# Editing a helical minibinder against a bacterial cytoplasmic protein

The binder covers the face of a β-sheet on its target, a bacterial cytoplasmic protein. Aliphatic and aromatic side chains fill this surface, one strand offers a free backbone edge, and the surrounding loops carry charged residues.

Target sequence, possibly one domain of the protein: MFVNWALAQVTASEDPLIIEPTHYKVRFENDRVRVLEGFDAPGEKIAMHGHPDTLMVVLSPFKRKLTLGNGRIIETESKPGDVRWMPKQSHAGENIGDTETRALFIEFKQPAR

Starting minibinder, 63 residues: QIDFTDAEKAFLRALVKNGGSMTKEAYEKKYKNNDESYEDFLQSLVRKMLDNPDFADYLRSLR

Predicted complex (target, then binder):
Amino acid sequence: MFVNWALAQVTASEDPLIIEPTHYKVRFENDRVRVLEGFDAPGEKIAMHGHPDTLMVVLSPFKRKLTLGNGRIIETESKPGDVRWMPKQSHAGENIGDTETRALFIEFKQPAR
Amino acid sequence: QIDFTDAEKAFLRALVKNGGSMTKEAYEKKYKNNDESYEDFLQSLVRKMLDNPDFADYLRSLR
Repeated sequence: MFVNWALAQVTASEDPLIIEPTHYKVRFENDRVRVLEGFDAPGEKIAMHGHPDTLMVVLSPFKRKLTLGNGRIIETESKPGDVRWMPKQSHAGENIGDTETRALFIEFKQPAR
Repeated sequence: QIDFTDAEKAFLRALVKNGGSMTKEAYEKKYKNNDESYEDFLQSLVRKMLDNPDFADYLRSLR
């Protein structure tokens, strides 16, 4: 079942580094944490992707439209130094402002058990 | 064990318990002291997170 195999790859297909490799850079990684720097220019879009529990640290002023996994749309405006706790979620994004998006995403990995 | 300052504990509680965000402005209004900039505070806090693999468990425990 070729189509069923593709659907079974959901977790790997949700990783922002795999889906949008030109918009994320790994800054640090160990067994418990991965730090991504995420960025896009005005008008750019980031396809639907998943995040684990994440602490986001804002590095640039930006405005974004986020489309959540359930289809709900929210608009946000952020300033450098803002910090946001992002429980596990999926979203797509678009830079709707006049400045580059730049933020750190401190991703907390699930404990091995 | 992680040795958080009182300001770090208050910052982390606000992030977790209120489903929330912390802005530079809010930090400077409530938590700032004269000897440490917000940027230095945040950099130090991030360093603790990266140096201590149990940090995530602590954050999750505050929910």

All structures and changes in binding here are computed predictions, with none observed in an experiment.

At the start, binder loop residues Gly20 and Met22 form backbone hydrogen bonds with target Trp85 and Val83, while helices 1, 3 and 4 bring side chains onto the sheet. Each round edits the baseline, the best design so far. Residues belong to the binder unless marked as the target's.

## Round 1: Leu42 to Ile

Leu42, in helix 3, rests against target Val83. The Ile mutant should bind less avidly than the baseline, according to the model. It has no reliable placement on the target. Branching closer to the backbone may fit poorly against the valine or strain the helix, and Leu42 stays.

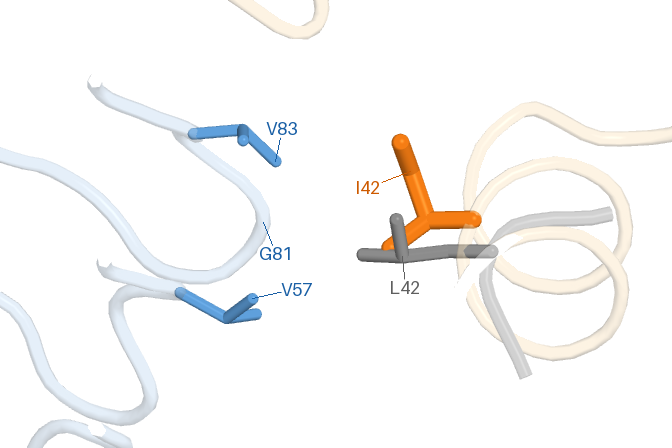
Leu42 to Ile near target Val57, Gly81 and Val83, with the old side chain gray, the new one orange and target residues blue. Dashes in these pictures mark polar contacts in a single prediction; a bond that most other predictions lack is treated as absent in the text.

## Round 2: Arg60 to Lys

Arg60, in helix 4, forms a salt bridge with target Asp53 and a hydrogen bond to the backbone of target Phe108. Given Lys here, the model expects diminished binding. The new contacts are uncertain, but charge alone seems insufficient: arginine reaches farther and offers more hydrogen-bond donors. The edit is dropped.

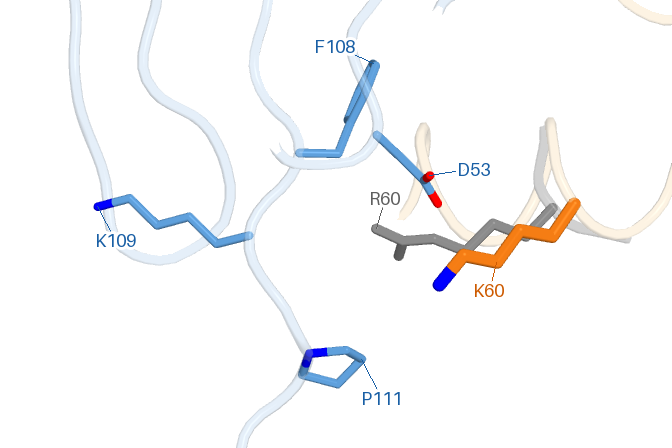
Arg60 to Lys, overlaid on the baseline pose near target Asp53 and Phe108.

## Round 3: Gln43 to Arg

Gln43, in helix 3, has no lasting contact with the target. Arg, placed in the baseline, shifts predicted binding favorably. It finds no steady partner either, and the backbone of Pro53 loses a hydrogen bond to target Arg32, so the contacts do not explain the gain. Arg43 joins the baseline.

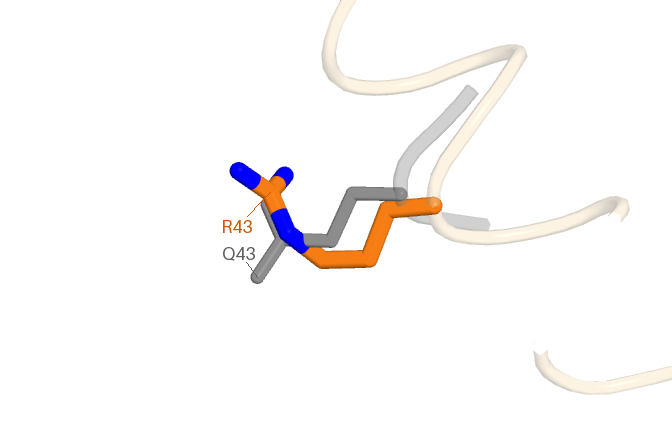
Gln43 to Arg, with no target residue near enough to draw.

## Round 4: Gly20 to Leu, Tyr38 to Ile, Arg60 to Met

Gly20 pairs its backbone with target Trp85, Tyr38 in helix 3 touches and hydrogen-bonds to target Gly81, and Arg60 bridges to target Asp53. Were the binder to take on all three edits, the predicted result would be a large loss of binding. No dependable pose emerges. Ile cannot make the tyrosine's hydrogen bond, Met has no charge, and Leu may distort the loop, but their effects cannot be separated. None is kept.

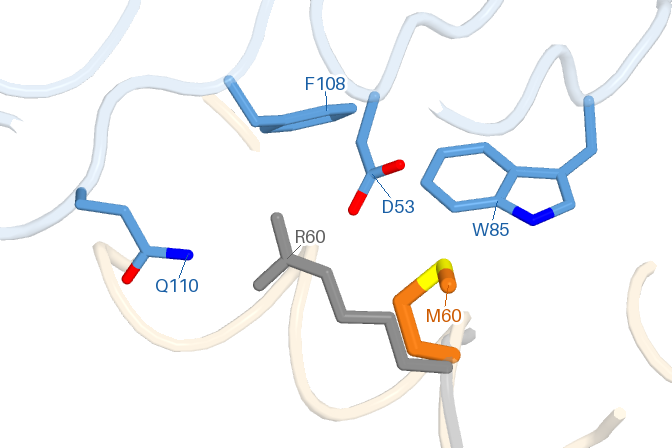
Arg60 to Met, overlaid on the baseline pose near target Asp53, Trp85 and Phe108.

## Round 5: Met22 to Arg, Met49 to Leu, Arg63 to Gly

Met22 bonds through its backbone to target Val83, Met49 in helix 3 meets target Leu55, and the terminal Arg63 has no steady partner. The prediction for the trio: a much worse binder. Its placement is unresolved. A charge in the pairing loop or a shorter side chain over the sheet could be responsible. The baseline stands.

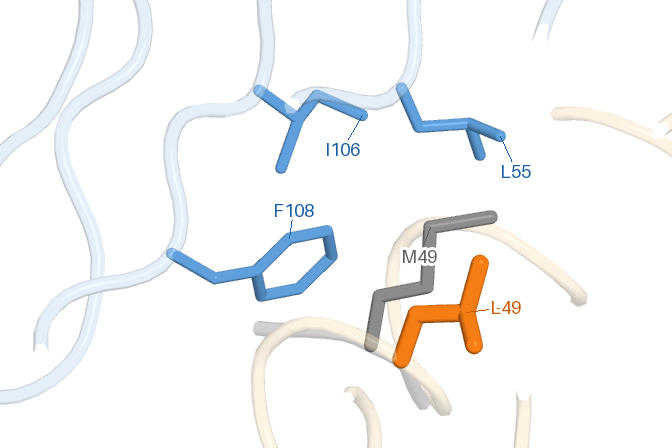
Met49 to Leu, overlaid on the baseline pose near target Leu55, Ile106 and Phe108.

## Round 6: Ser21 to Ile

Ser21 lies between the two backbone-bonded loop residues and grazes target Val83 and Arg84. Predicted affinity after the edit: greatly reduced. The model cannot settle on a bound arrangement. A bulky, branched side chain may keep the loop from lining up with the target strand, and Ser21 is retained.

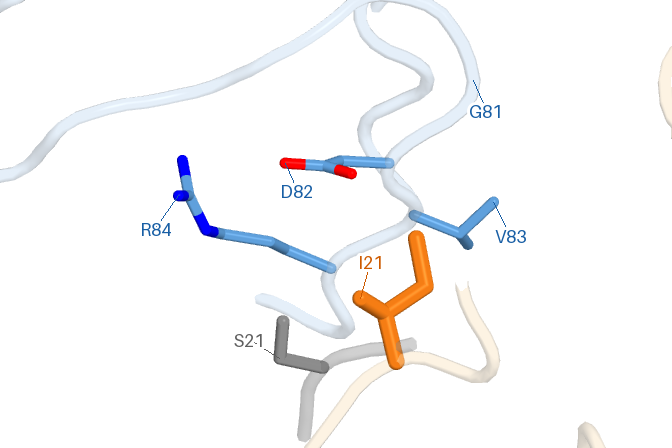
Ser21 to Ile, overlaid on the baseline pose near target Asp82, Val83 and Arg84.

## Round 7: Phe55 to Val

Phe55, in helix 4, leans on target Phe108. The Val mutant is expected to bind about as well as the baseline. Valine makes no lasting target contact, which suggests that the ring contributes little in this design. With nothing gained, Phe55 stays.

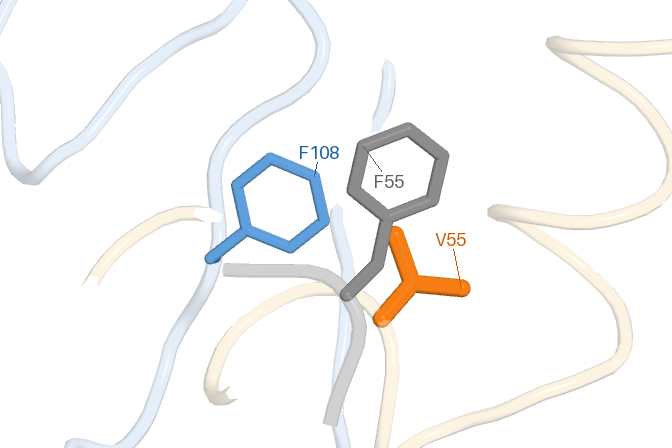
Phe55 to Val beside target Phe108.

## Round 8: Ala56 to Gly

Ala56, also in helix 4, sets its methyl group against target Phe108. Given Gly, the model expects sharply diminished binding. There is no trustworthy pose to inspect. Glycine removes the methyl and frees the backbone, so lost packing and a looser helix are both plausible causes. The edit is discarded.

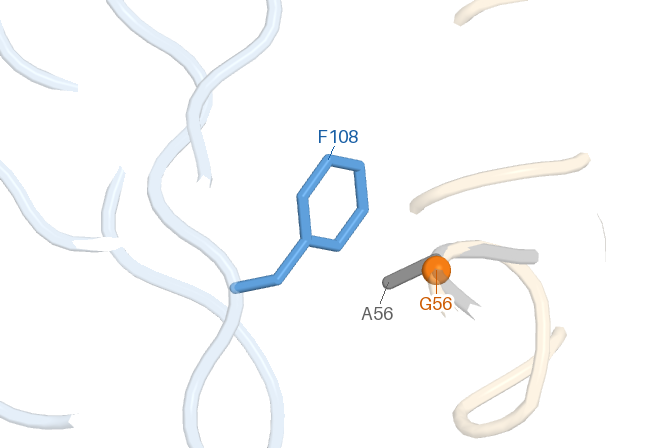
Ala56 to Gly, overlaid on the baseline pose beside target Phe108.

## Round 9: Arg60 to Gln

Arg60 lies against target Asp53 and forms a salt bridge with it. Gln, placed in the baseline, shifts predicted binding unfavorably. The neutral side chain loses the bridge and only brushes target Trp85. Taken with the lysine result, this suggests that the position needs both the charge and the shape of arginine, which remains.

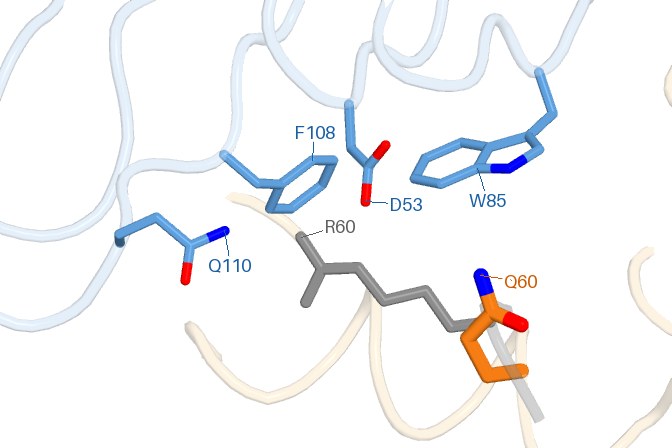
Arg60 to Gln near target Asp53, Trp85 and Phe108.

## Round 10: Phe11 to Gln

Phe11, in helix 1, covers target Val83. Were the binder to take on Gln, the expected result would be a large loss of binding. The variant cannot be placed with confidence. A polar amide probably substitutes poorly for the ring, either against the valine or among the binder's own helices. Phe11 is kept.

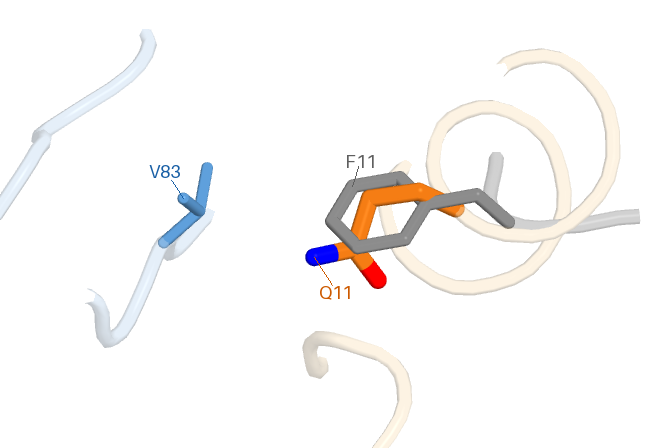
Phe11 to Gln beside target Val83.

## Round 11: Lys24 to Ala, Arg60 to Met, Arg63 to Met

Lys24, in helix 2, skims target Pro80, Gly81 and Asp82. Arg60 pairs with target Asp53, while Arg63 has no regular contact. The computed outcome: a much worse binder. Its contacts are undetermined. Losing the salt bridge is a likely contributor, given the single edits at position 60, although all three edits remove positive charge. The baseline is unchanged.

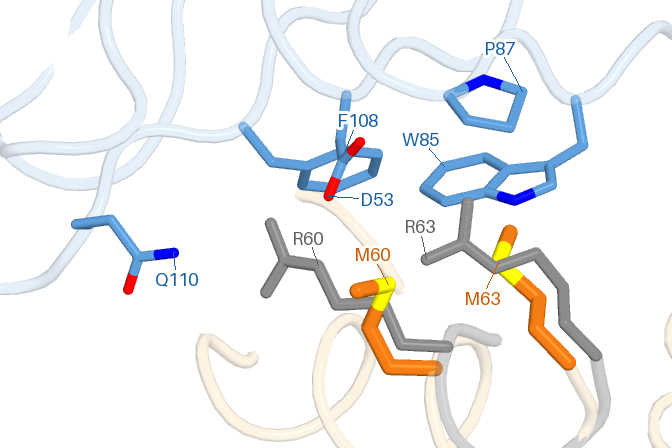
Arg60 to Met and Arg63 to Met, overlaid on the baseline pose near target Asp53, Trp85 and Pro87.

## Round 12: Ser21 to Tyr, Val46 to Phe, Ala56 to Tyr

Ser21 lightly contacts target Val83 and Arg84, Val46 in helix 3 sits on target Ile106, and Ala56 meets target Phe108. Modelled affinity after these edits: greatly reduced.

The binder moves on the sheet. Tyr21 now meets target Trp85 and Phe108, Phe46 covers target Val57 and Ile106, and Tyr56 reaches target Arg27. Meanwhile Met49 leaves target Leu55, and Arg60 loses its salt bridge. The three rings together seem too bulky for the original fit, and none is carried forward.

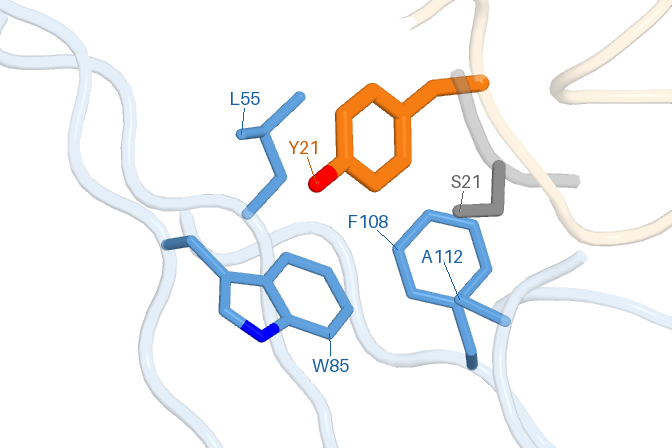
Ser21 to Tyr near target Leu55, Trp85 and Phe108, with the baseline binder overlaid on the variant's pose.

## Round 13: Met22 to His

Met22, in the loop, shares a backbone hydrogen bond with target Val83. The His mutant is predicted to bind far less avidly than the baseline. No clear pose results. Histidine has the same backbone groups, so the methionine side chain may help hold the loop in position for pairing. Met22 stays.

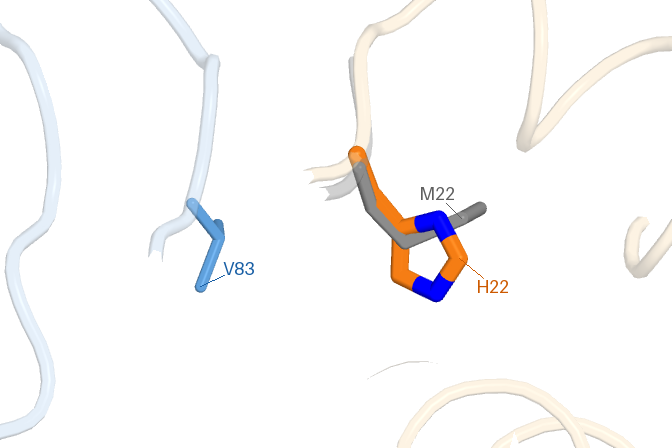
Met22 to His beside target Val83.

## Round 14: Leu15 to Met

Leu15, in helix 1, nestles against target Val83 and Trp85. Given Met, the model expects strongly diminished binding. Methionine keeps both partners and adds target Leu55, so the contacts do not account for the loss. Its more flexible chain may be costlier to hold in place. The edit is set aside.

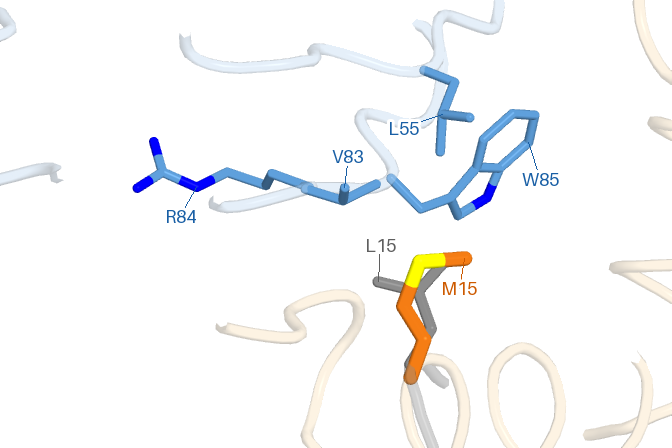
Leu15 to Met near target Leu55, Val83 and Trp85.

## Round 15: Leu15 to Phe, Asp54 to Asn, Ala56 to Pro

Leu15 touches target Val83 and Trp85, Asp54 in the loop before helix 4 has no steady partner, and Ala56 touches target Phe108. These edits, placed in the baseline, shift predicted binding favorably.

Phe15 spans target Leu55, Val83, Arg84 and Trp85, Pro56 meets target Trp85 and Phe108, and Asn54 remains free. Phe55 also gains target Trp85, while Phe11 leaves target Val83 and Leu50 leaves target Phe28. A rigid ring at 15 may fill the space better than methionine, and proline is often tolerated near the start of a helix. No edit is tested alone, so the credit belongs to the set, which enters the baseline.

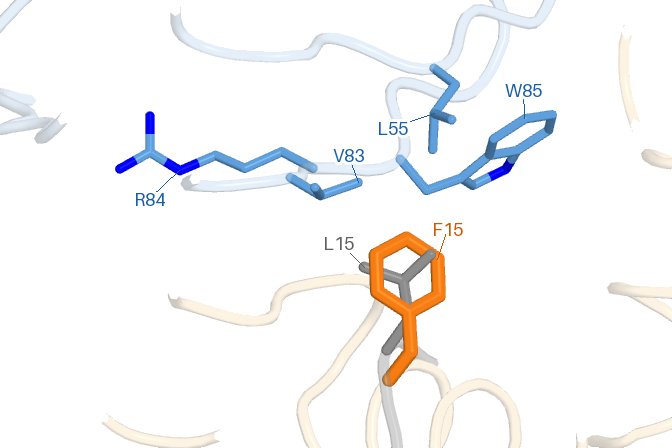
Leu15 to Phe near target Leu55, Val83, Arg84 and Trp85.

## Round 16: Phe55 to Tyr

Phe55 now lies against both target Trp85 and Phe108. Were the binder to take on Tyr, the predicted result would be a large loss of binding. Its position on the target is uncertain. Since valine is tolerated on the earlier baseline, the trouble may be an added hydroxyl in a tight, nonpolar space. Phe55 remains.

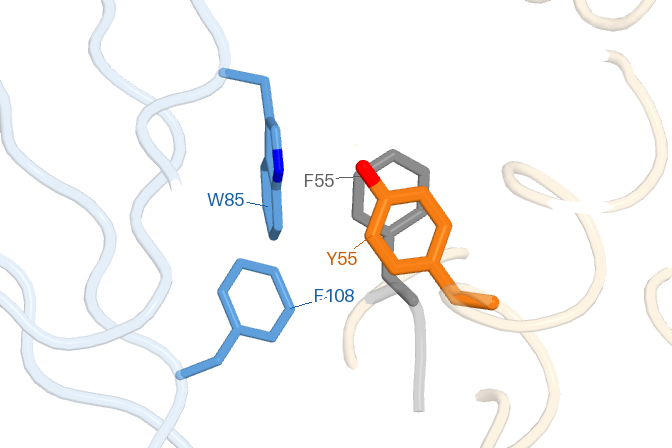
Phe55 to Tyr beside target Trp85 and Phe108.

## Round 17: Asn52 to Phe

Asn52, in the loop after helix 3, makes no sustained target contact. The prediction for Phe: a much better binder.

The ring itself only grazes target Arg32. Elsewhere, Met49 gains target Phe108, and Leu50 regains target Phe28 and hydrogen-bonds through its backbone to target Asn30, while Pro53 parts from target Arg32. The benefit may therefore be indirect, with a reshaped loop seating the end of helix 3 more closely. Phe52 joins the baseline.

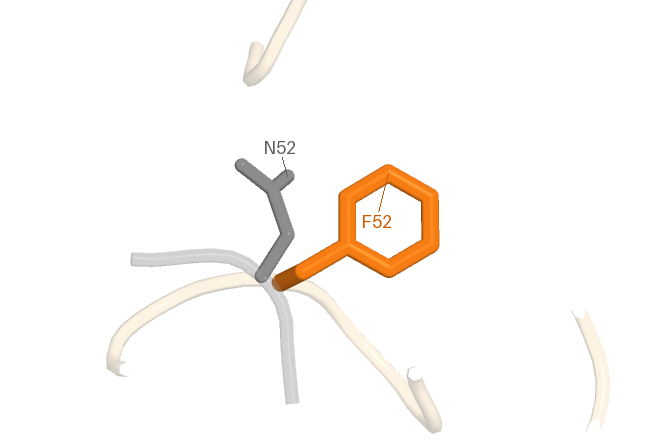
Asn52 to Phe, with no target residue near enough to draw.

## Round 18: Phe15 to Val, Phe52 to Tyr, Pro56 to Asn

Phe15 covers target Leu55, Val83, Arg84 and Trp85, Phe52 brushes target Arg32, and Pro56 contacts target Asp53, Trp85 and Phe108. Predicted affinity after these edits: greatly reduced. The model finds no convincing placement. A smaller side chain at 15 and a polar one at 56 could both undo hydrophobic packing, though the hydroxyl at 52 may also matter. All three are dropped.

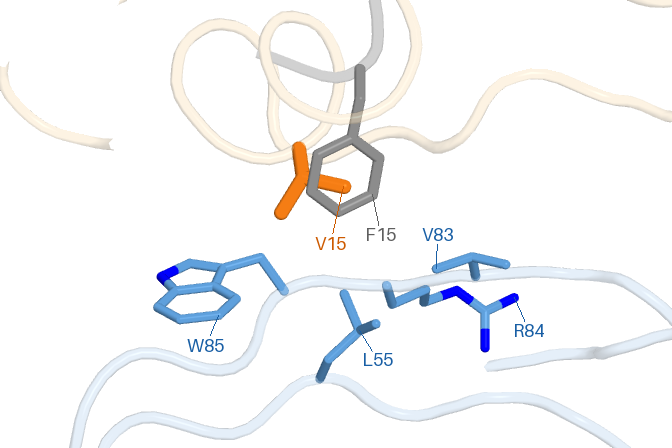
Phe15 to Val, overlaid on the baseline pose near target Leu55, Val83, Arg84 and Trp85.

## The resulting design

The best design carries Leu15 to Phe, Gln43 to Arg, Asn52 to Phe, Asp54 to Asn and Ala56 to Pro. It is predicted to bind far better than the start, and its interface is modelled with confidence.

Final sequence: QIDFTDAEKAFLRAFVKNGGSMTKEAYEKKYKNNDESYEDFLRSLVRKMLDFPNFPDYLRSLR

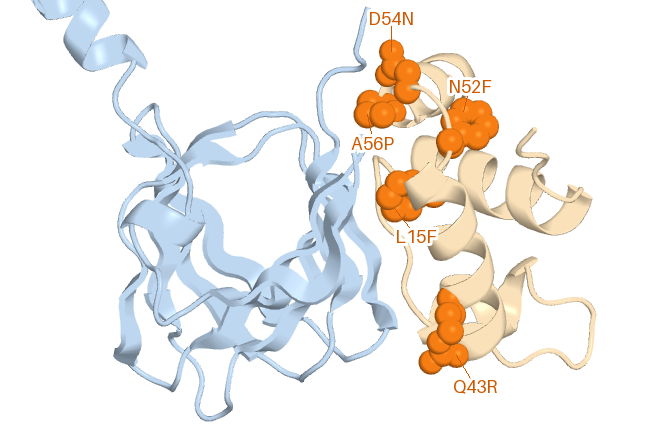
The final complex, with the target pale blue, the binder pale orange and side chains that differ from the start as orange spheres.

## What this target wants

The predictions favor closely fitted nonpolar side chains across the sheet. Phe15 and Leu42 cover target Val83, Val46 meets target Ile106, Met49 spans target Leu55 and Phe108, and Leu50 reaches target Phe28 and Val33. Phe55, Pro56 and Leu59 gather around target Trp85.

Around this patch they favor specific polar contacts: the backbones of Gly20 and Met22 along the target strand, Tyr38 at target Gly81, the Leu50 backbone and Asp51 at target Asn30, and Arg60 at target Asp53. Arg43 and especially Phe52 improve predicted binding with little or no direct contact, so peripheral positions deserve attention too.

The predictions argue against replacing Arg60, even with lysine, and against disturbing the pairing loop with bulk at 21 or histidine at 22. They also disfavor polar groups at 11 and 55, glycine at 56, and added rings at 21, 46 and 56 together. Even Leu42 to Ile and Leu15 to Met lower predicted binding, which suggests that a nonpolar side chain must also have the shape to fit this sheet.